How does an antibody grip a surface where oily side chains sit among amides and acids? It has to cover the former while giving the latter partners to replace the water they lose. That was the problem posed by our target, a tautomerase family protein from Gilliamella, at a site built from helices and loops.

Here is the target sequence: MPLIDIYYTNNNFESKRKIIADTVYSSLREILNVKEGAKFIYFHYFKSGDCITPEQLWDISYSNNFIFIKITMNKGRTQQSKLQLYYKIAEQISQQLDISIDDVAICLIENEPVNWSFGGGKMQFVA

And here is the starting binder, an antibody Fv: VH: QVQLQESGPGLVAPSQSLSITCTVSGFSLSNLHVNWVRQPPGKGLEWLGMITSSGGTFYNSALKSRLSISKDNSKSQVFLKMNSLHTDDTARYYCAREGYDALGYWGQGTTLTVSS VL: DIVLTQSPASLSASVGETVTITCRASGNIDLFLAWYQQKQGKSPQLLVYSASNLVDGVPSRFSGSGSGTQYSLKINSLQPEDFGSYYCQHHHFRISTFGGGTKLEIK

Co-folded model of the target and the binder:
Amino acid sequence: MPLIDIYYTNNNFESKRKIIADTVYSSLREILNVKEGAKFIYFHYFKSGDCITPEQLWDISYSNNFIFIKITMNKGRTQQSKLQLYYKIAEQISQQLDISIDDVAICLIENEPVNWSFGGGKMQFVA
Amino acid sequence: QVQLQESGPGLVAPSQSLSITCTVSGFSLSNLHVNWVRQPPGKGLEWLGMITSSGGTFYNSALKSRLSISKDNSKSQVFLKMNSLHTDDTARYYCAREGYDALGYWGQGTTLTVSS
Amino acid sequence: DIVLTQSPASLSASVGETVTITCRASGNIDLFLAWYQQKQGKSPQLLVYSASNLVDGVPSRFSGSGSGTQYSLKINSLQPEDFGSYYCQHHHFRISTFGGGTKLEIK
Repeated sequence: MPLIDIYYTNNNFESKRKIIADTVYSSLREILNVKEGAKFIYFHYFKSGDCITPEQLWDISYSNNFIFIKITMNKGRTQQSKLQLYYKIAEQISQQLDISIDDVAICLIENEPVNWSFGGGKMQFVA
Repeated sequence: QVQLQESGPGLVAPSQSLSITCTVSGFSLSNLHVNWVRQPPGKGLEWLGMITSSGGTFYNSALKSRLSISKDNSKSQVFLKMNSLHTDDTARYYCAREGYDALGYWGQGTTLTVSS
Repeated sequence: DIVLTQSPASLSASVGETVTITCRASGNIDLFLAWYQQKQGKSPQLLVYSASNLVDGVPSRFSGSGSGTQYSLKINSLQPEDFGSYYCQHHHFRISTFGGGTKLEIK
């Protein structure tokens, strides 16, 4: 059950939130077999003065269309499936929003079942 | 439909410069990356370089001093320029669209002959 | 710089046979390896990416495997359309190189 945080600075993406969320979640379902129904997706809009991002990192040039996607989930996925996921998300966001694929950055954070509490102060992932 | 098509001069004299154009359709050059690859007659594939969606360029280190890749997003065109041609540069030149750290869509290629 | 060594350089086989083509890297390439098929007079076509991920529409008789510095493409039950040249490629970040190729001919 992934937790998804999506960070952006282009105010034009406010009307695109559903498309972005559906794209990220459908990619997780297709590539990583995430179960339907558990969508924890948070959007974080920042005015240009509210965050600092580089114009360029190595040979990657960023624009005001920059989107950072942080996905937190349990460990156990392979390098191959992670590569599929990153490209699928980046390509689909690029296509749907008509932005550079270089403007889509992803950080996958893996943790253990004991590191989750979905309510009641309980560890729902521990059998 | 993703399509790429190369066009070039066909025949060029040694020491001159090459310019080959890759025209793309079915995707935007402002969104996705394009690579250049060549193949000398009867020989294998050689990666030349690439241009990213945001305009960054990478080149084969052995050829870097002679290569330049640029693009015009509005015309859907990528340009390969190579200076100081040798007969060894005789090859079929391809452009290809990148995905998954691989080249999924290729043009038909265009043949360059470098001869006196 | 990474160098890819493909073997064999050429191979003869009959329809229905199983063949294996290898690609060895001069250093660890961490599964960033692709396989291509090129038929005479045609452009290359991608078969496998990330060492083992089969491209949609490629027949399941093709499979890629390997890790570290050693990778293989296996073709089970060869068909007439499988004859041609095969190339491996390491392509990741700022590094890209092809193997020397393997020509697969009908016996």

Binder residues are marked VH or VL, and numbering is sequential along each chain. A script chose the substitutions, making each candidate from the running best. Every structure and outcome here came from computation, and none from experiment.

## Candidate 1: VH Tyr100

We began in CDR-H3, with VH Tyr100 to Ser. The tyrosine had rested against target Gln84 and Tyr87. With this substitution, predicted affinity slipped. The complex could not be modelled reliably, but serine was probably too small to cover that helical surface.

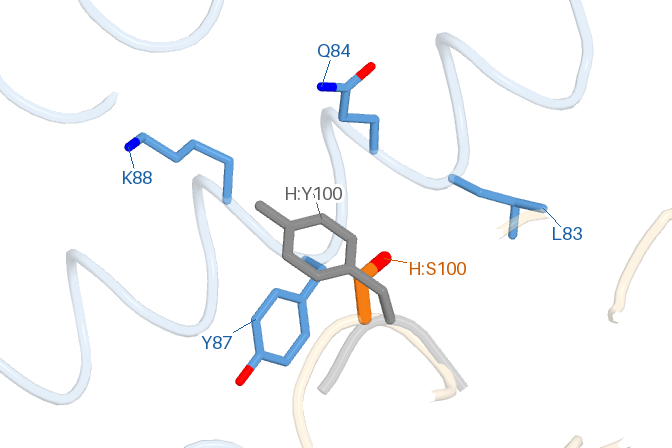
VH Tyr100 to Ser, with the old side chain in gray, the new one in orange, and target Leu83, Gln84, Tyr87 and Lys88 in blue. The close-ups each come from a single predicted structure, whose polar contacts are dashed; a bond that most other predictions lack is treated as absent in the text.

## Candidate 2: VH Asn31 and VL Tyr49

Next came VH Asn31 to Val, in CDR-H1, with VL Tyr49 to Leu, in the framework. The asparagine had hydrogen-bonded to target Asp98, touched Ile99 and paired backbones with Ile101; the tyrosine had hydrogen-bonded to target Gln84. The affinity prediction: a decline from the running best. No dependable structure emerged. Neither new side chain could hydrogen-bond, so either might have been responsible.

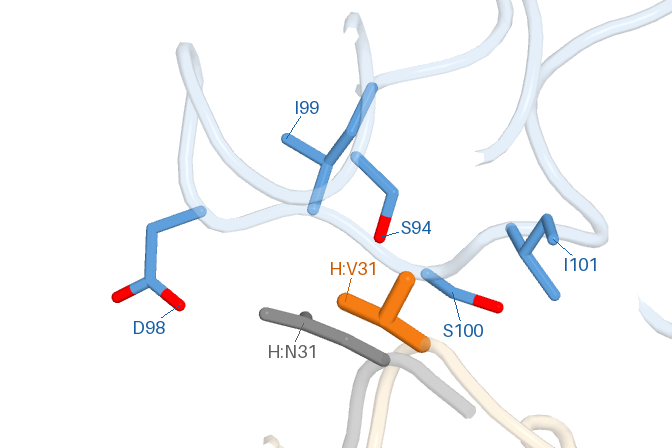
VH Asn31 to Val, laid onto the earlier pose near target Asp98, Ile99 and Ile101.

## Candidate 3: VH Thr52

VH Thr52 to Asn replaced a CDR-H2 hydrogen-bond partner of target Asp102. The complex was predicted to form about as readily. The asparagine bonded to the backbone of target Asp59 instead, while VH Ser54 lost its bond to target Asp102. This looked like an even trade, and it was not kept.

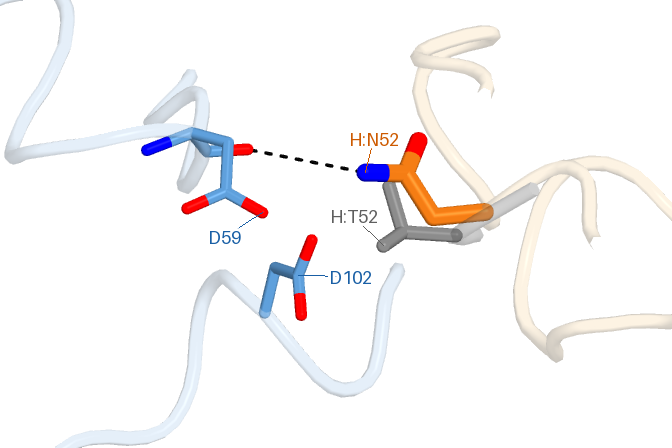
VH Thr52 to Asn, with target Asp59 and Asp102.

## Candidate 4: VH Tyr100 and VL Ser50

VH Tyr100 to Phe took the hydroxyl off the ring lying against target Gln84 and Tyr87. Alongside it, VL Ser50 to Gly removed a CDR-L2 side chain that had grazed target Gln80 and Leu83. With both made, computed affinity fell, and the binder's placement was uncertain. The missing hydroxyl or a floppier loop could have explained it.

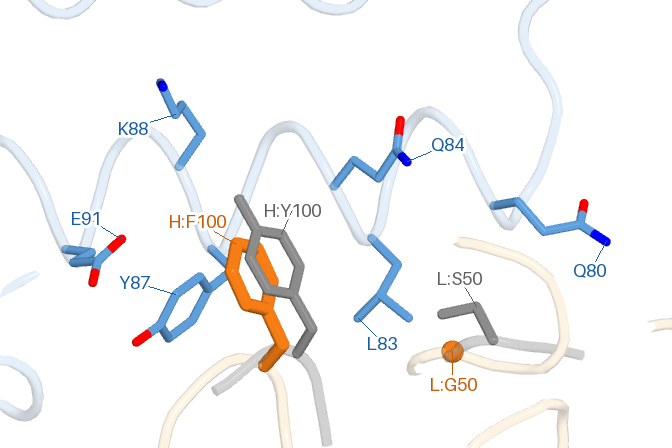
VH Tyr100 to Phe and VL Ser50 to Gly, with target Gln80, Leu83, Gln84 and Tyr87.

## Candidate 5: VH Ser53

VH Ser53 to Asn enlarged a CDR-H2 residue that had nestled against target Ser100 and hydrogen-bonded to it. The affinity forecast was a step down from the running best. The new contacts were unresolved, though so close an approach may have left little room for an amide.

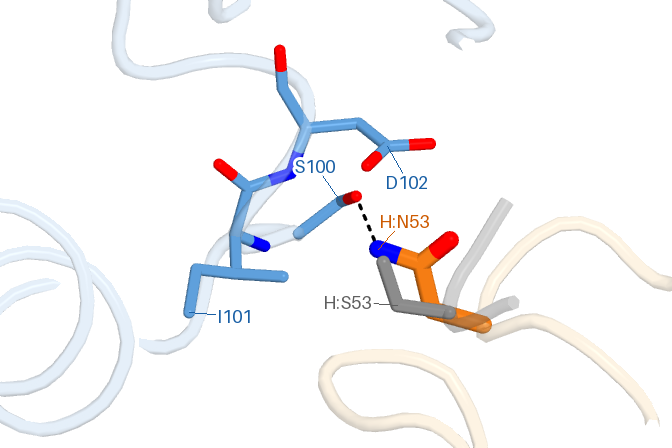
VH Ser53 to Asn, with target Ser100, Ile101 and Asp102.

## Candidate 6: VH Asn31 and VL Ile95

Here VH Asn31 to Asp came with VL Ile95 to Thr, in CDR-L3. The asparagine had engaged target Asp98, Ile99 and Ile101, whereas the VL isoleucine had no lasting contact. The complex was expected to form less readily, and its geometry was unclear. An acid facing target Asp98 plausibly caused repulsion, although the VL change could have contributed.

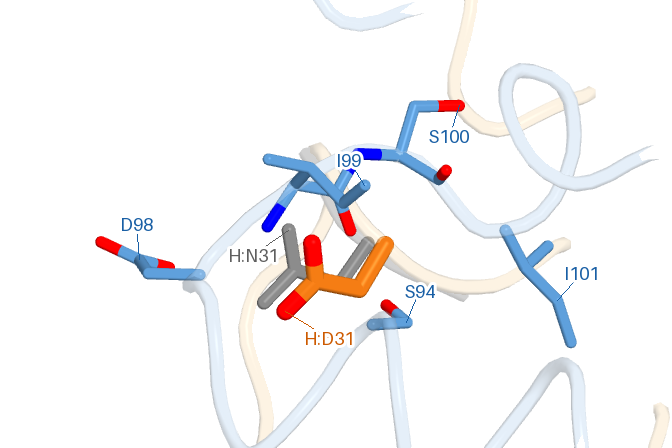
VH Asn31 to Asp, overlaid on the earlier pose beside target Asp98, Ile99 and Ile101.

## Candidate 7: VH Gly99 and VL Ser52

VH Gly99 to Asp, in CDR-H3, was paired with VL Ser52 to Asp, in CDR-L2. The old residues had only brushed target Tyr87 and Gln80, respectively. With these acids in place, modelled affinity dropped. There was no trustworthy pose, but added negative charge may have suited this acid-bearing site poorly.

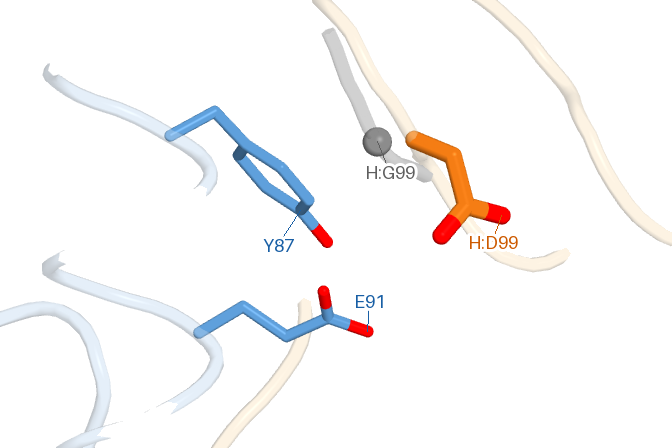
VH Gly99 to Asp, laid onto the earlier pose with target Tyr87 and Glu91.

## Candidate 8: VH Gly99

Then VH Gly99 to Asp was made alone, where the glycine had skimmed target Tyr87. The affinity prediction was again a decline, with no settled structure. So this substitution sufficed to do harm, perhaps by placing a carboxylate near an aromatic ring and target Glu91.

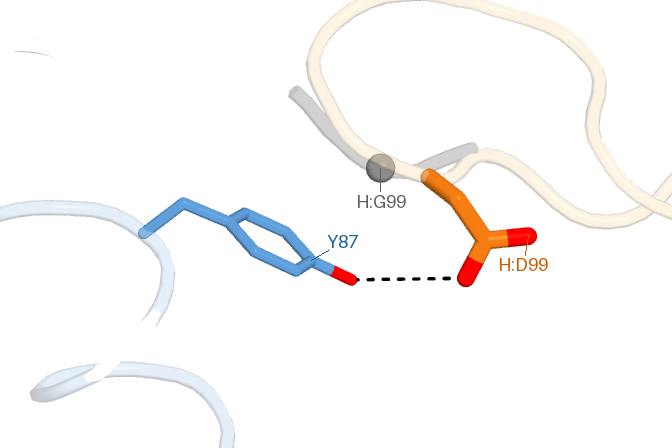
VH Gly99 to Asp, beside target Tyr87.

## Candidate 9: VH Gly99 and VL Ala51

VH Gly99 to Ile came with VL Ala51 to Ile, in CDR-L2. The glycine had just reached target Tyr87, and the alanine had no consistent partner. The complex was predicted to form more readily, and both substitutions entered the running best.

The new isoleucines only grazed target Tyr87 and Gln80, respectively. VH Asn31 gained a hydrogen bond to the backbone of target Ser100, while VL Asp30 lost its backbone bond to target Gln79. These contacts did not readily explain the gain; the branched side chains may have steadied their loops.

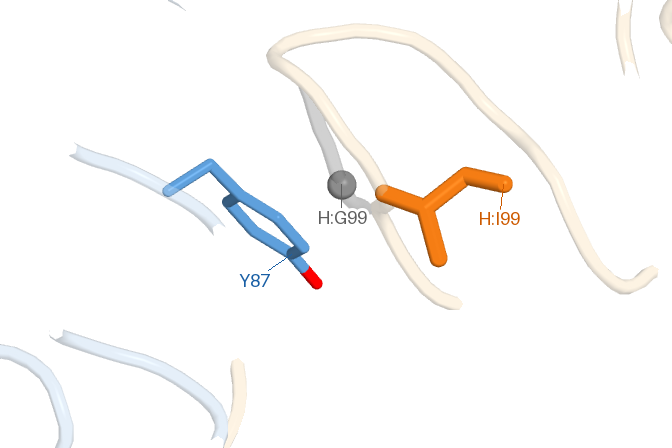
VH Gly99 to Ile, beside target Tyr87.

## Candidate 10: VH Phe58

VH Phe58 to Tyr added a hydroxyl to a CDR-H2 ring that had leaned on target Asp59. With this substitution, predicted affinity was essentially preserved. Tyrosine kept the contact, and VH Ser54 picked up a hydrogen bond to the backbone of target Ser61. Either ring apparently served, and phenylalanine stayed.

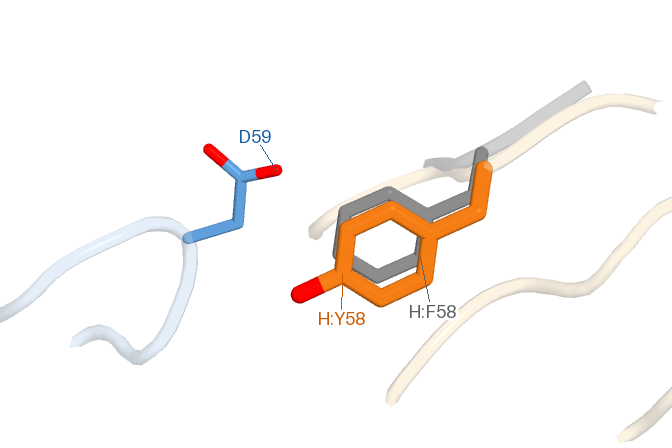
VH Phe58 to Tyr, beside target Asp59.

## Candidate 11: VH Ser53

VH Ser53 to Asn returned on the updated binder, again replacing a hydrogen-bonded neighbour of target Ser100. The computed verdict on affinity: a steep decline from the running best. The binder could not be placed with confidence, but losses in both backgrounds suggested a need for serine's compactness.

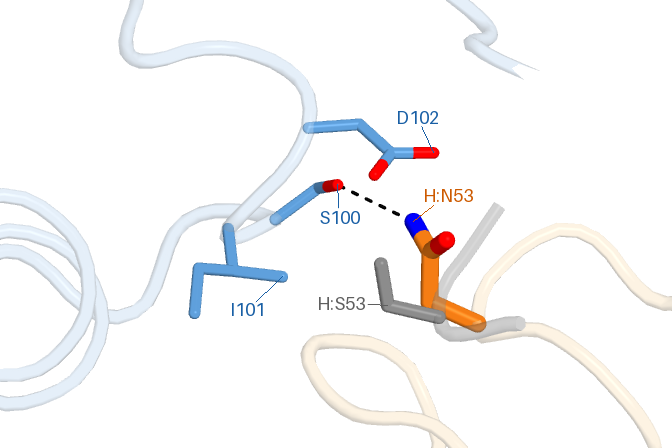
VH Ser53 to Asn, near target Ser100, Ile101 and Asp102.

## Candidate 12: VL Leu31 and VL His91

VL Leu31 to Ile, in CDR-L1, accompanied VL His91 to Tyr, in CDR-L3. The leucine had lain against target Gln79 and Gln80; the histidine had no regular contact. The complex was expected to form more readily, and this became the running best.

The isoleucine met target Gln79 and Leu83, while the tyrosine found no steady partner. VL Asp30 gained a hydrogen bond to target Gln79, and VL Arg94 one to the backbone of target Asp59. VH Ser54 lost its packing against target Ser61 and its bond to Asp102. Hydrophobic contact with target Leu83 may have helped, but neither substitution was tested alone.

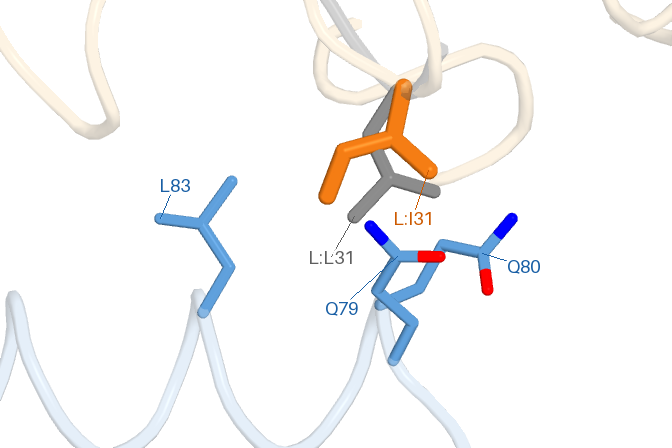
VL Leu31 to Ile, with target Gln79, Gln80 and Leu83.

## Candidate 13: VH Leu32

VH Leu32 to Tyr changed a CDR-H1 residue that had sat against target Ile101. With tyrosine there, predicted affinity plunged. No reliable arrangement was found, though a long, rigid ring probably fitted this aliphatic contact badly.

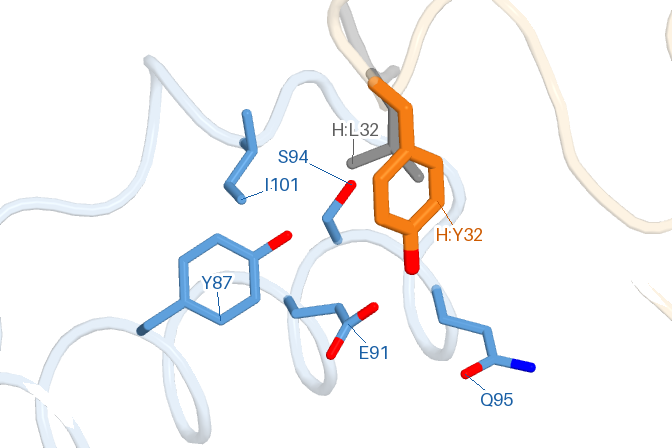
VH Leu32 to Tyr, superimposed on the earlier pose near target Tyr87, Glu91, Ser94 and Ile101.

## Candidate 14: VH Ile99

VH Ile99 to Gly restored the original residue, removing a side chain that by now packed against target Tyr87. The affinity forecast was a large decline from the running best, with the pose left uncertain. This isolated the isoleucine's value in that background, probably from covering the ring, restraining CDR-H3, or both.

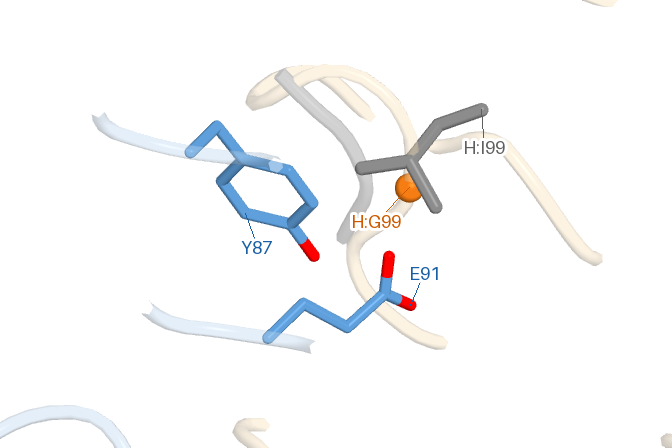
VH Ile99 to Gly, laid onto the earlier pose with target Tyr87 and Glu91.

## Candidate 15: VH Ser30

VH Ser30 to Thr added a methyl group in CDR-H1, where serine had lightly touched target Ser100. The complex was predicted to form about as readily. Threonine skimmed target Asp98, Ile99 and Ser100, and VH Asn31 lost its bond to the target Ser100 backbone. The position seemed peripheral, and serine was retained.

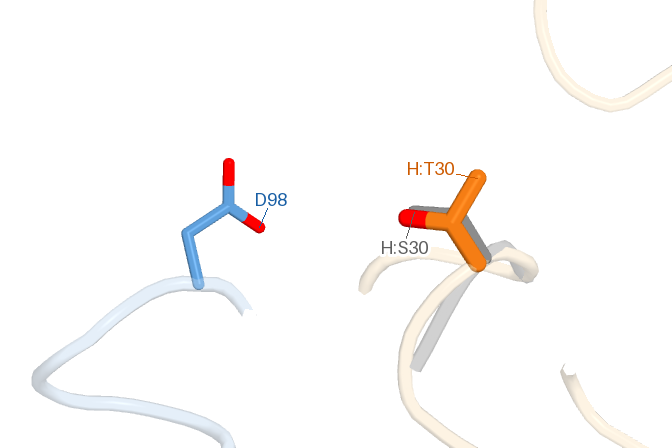
VH Ser30 to Thr, near target Asp98.

## Candidate 16: VL Ser50

VL Ser50 to Tyr put a ring where serine had scarcely reached target Gln80 and Leu83. With this substitution, predicted affinity climbed sharply, giving a new running best. The tyrosine lay against target Leu83 and Gln84, apparently filling space over the helix that serine had left open.

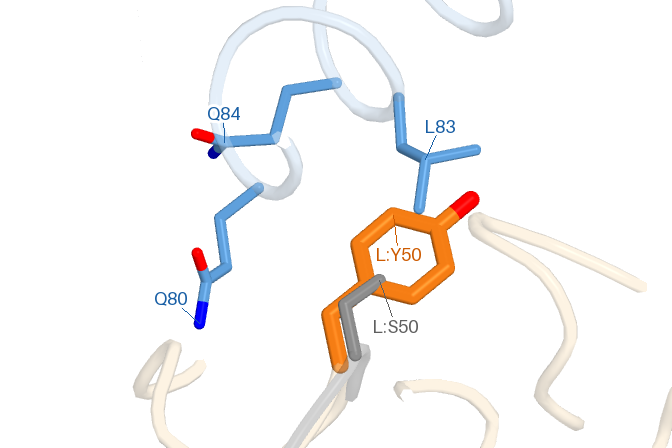
VL Ser50 to Tyr, with target Gln80, Leu83 and Gln84.

## Candidate 17: VL Asp30 and VL Arg94

VL Asp30 to Tyr, in CDR-L1, came with VL Arg94 to Asp, in CDR-L3. The old aspartate had hydrogen-bonded to target Gln79; the arginine had bonded to the target Asp59 backbone and formed a salt bridge with Asp102. The affinity prediction: a severe decline from the running best. No credible pose remained. Reversing a charge beside target acids was a likely cause, though the other substitution could have shared the blame.

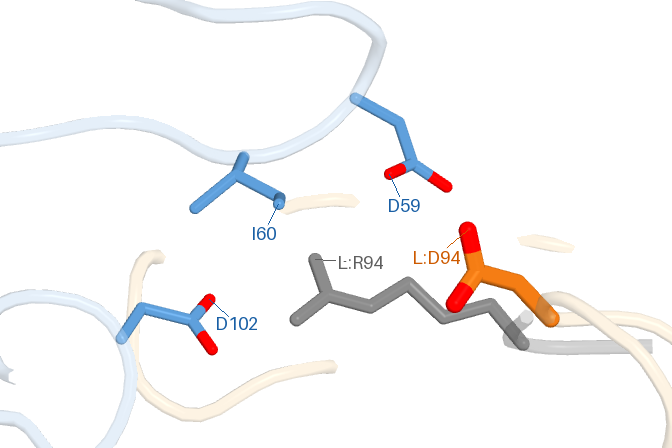
VL Arg94 to Asp, overlaid on the earlier pose with target Asp59, Ile60 and Asp102.

## What the predictions favored

The best design was candidate 16, predicted to bind far better than the start, with a confidently modelled interface. It carried VH Gly99 to Ile and, in VL, Leu31 to Ile, Ser50 to Tyr, Ala51 to Ile and His91 to Tyr.

Here is its sequence: VH: QVQLQESGPGLVAPSQSLSITCTVSGFSLSNLHVNWVRQPPGKGLEWLGMITSSGGTFYNSALKSRLSISKDNSKSQVFLKMNSLHTDDTARYYCAREIYDALGYWGQGTTLTVSS VL: DIVLTQSPASLSASVGETVTITCRASGNIDIFLAWYQQKQGKSPQLLVYYISNLVDGVPSRFSGSGSGTQYSLKINSLQPEDFGSYYCQHYHFRISTFGGGTKLEIK

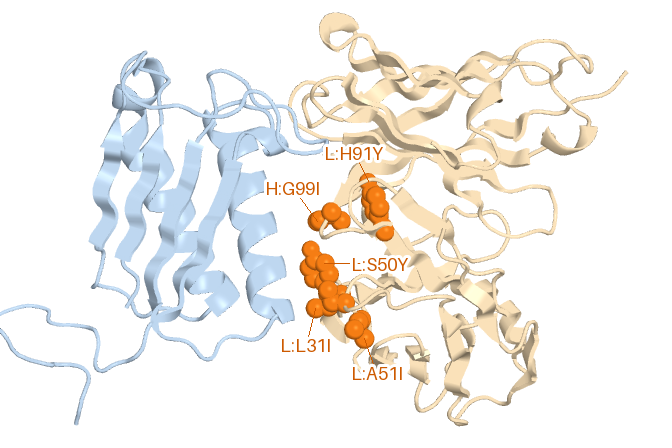
The whole final complex, with the target pale blue, the binder pale orange and the substituted side chains as orange spheres.

So what did this target want? Over its helical face, the predictions favored substantial hydrophobic or aromatic side chains: VH Ile99 and Tyr100 on target Tyr87, and VL Tyr50 across target Leu83 and Gln84. Single substitutions supported each of these, whereas VL Ile31, Ile51 and Tyr91 arrived only in pairs. Around them, VL Tyr49 and Asn53 hydrogen-bonded to target Gln84, and VL Asp30 to target Gln79.

Elsewhere, they favored close fit and complementary polarity: a neutral amide at VH 31 for target Asp98, a small hydroxyl at VH 53 for target Ser100, and leucine at VH 32 for target Ile101. VH Arg97 answered target Glu91, while VL Arg94 and VH His33 met target Asp102.

The predictions argued against enlarging VH 32 or 53, shrinking VH 99 or 100, and putting an acid at VH 99. Less certainly, since those changes came in pairs, they also argued against acids at VH 31 and VL 94, where the target already presented its own.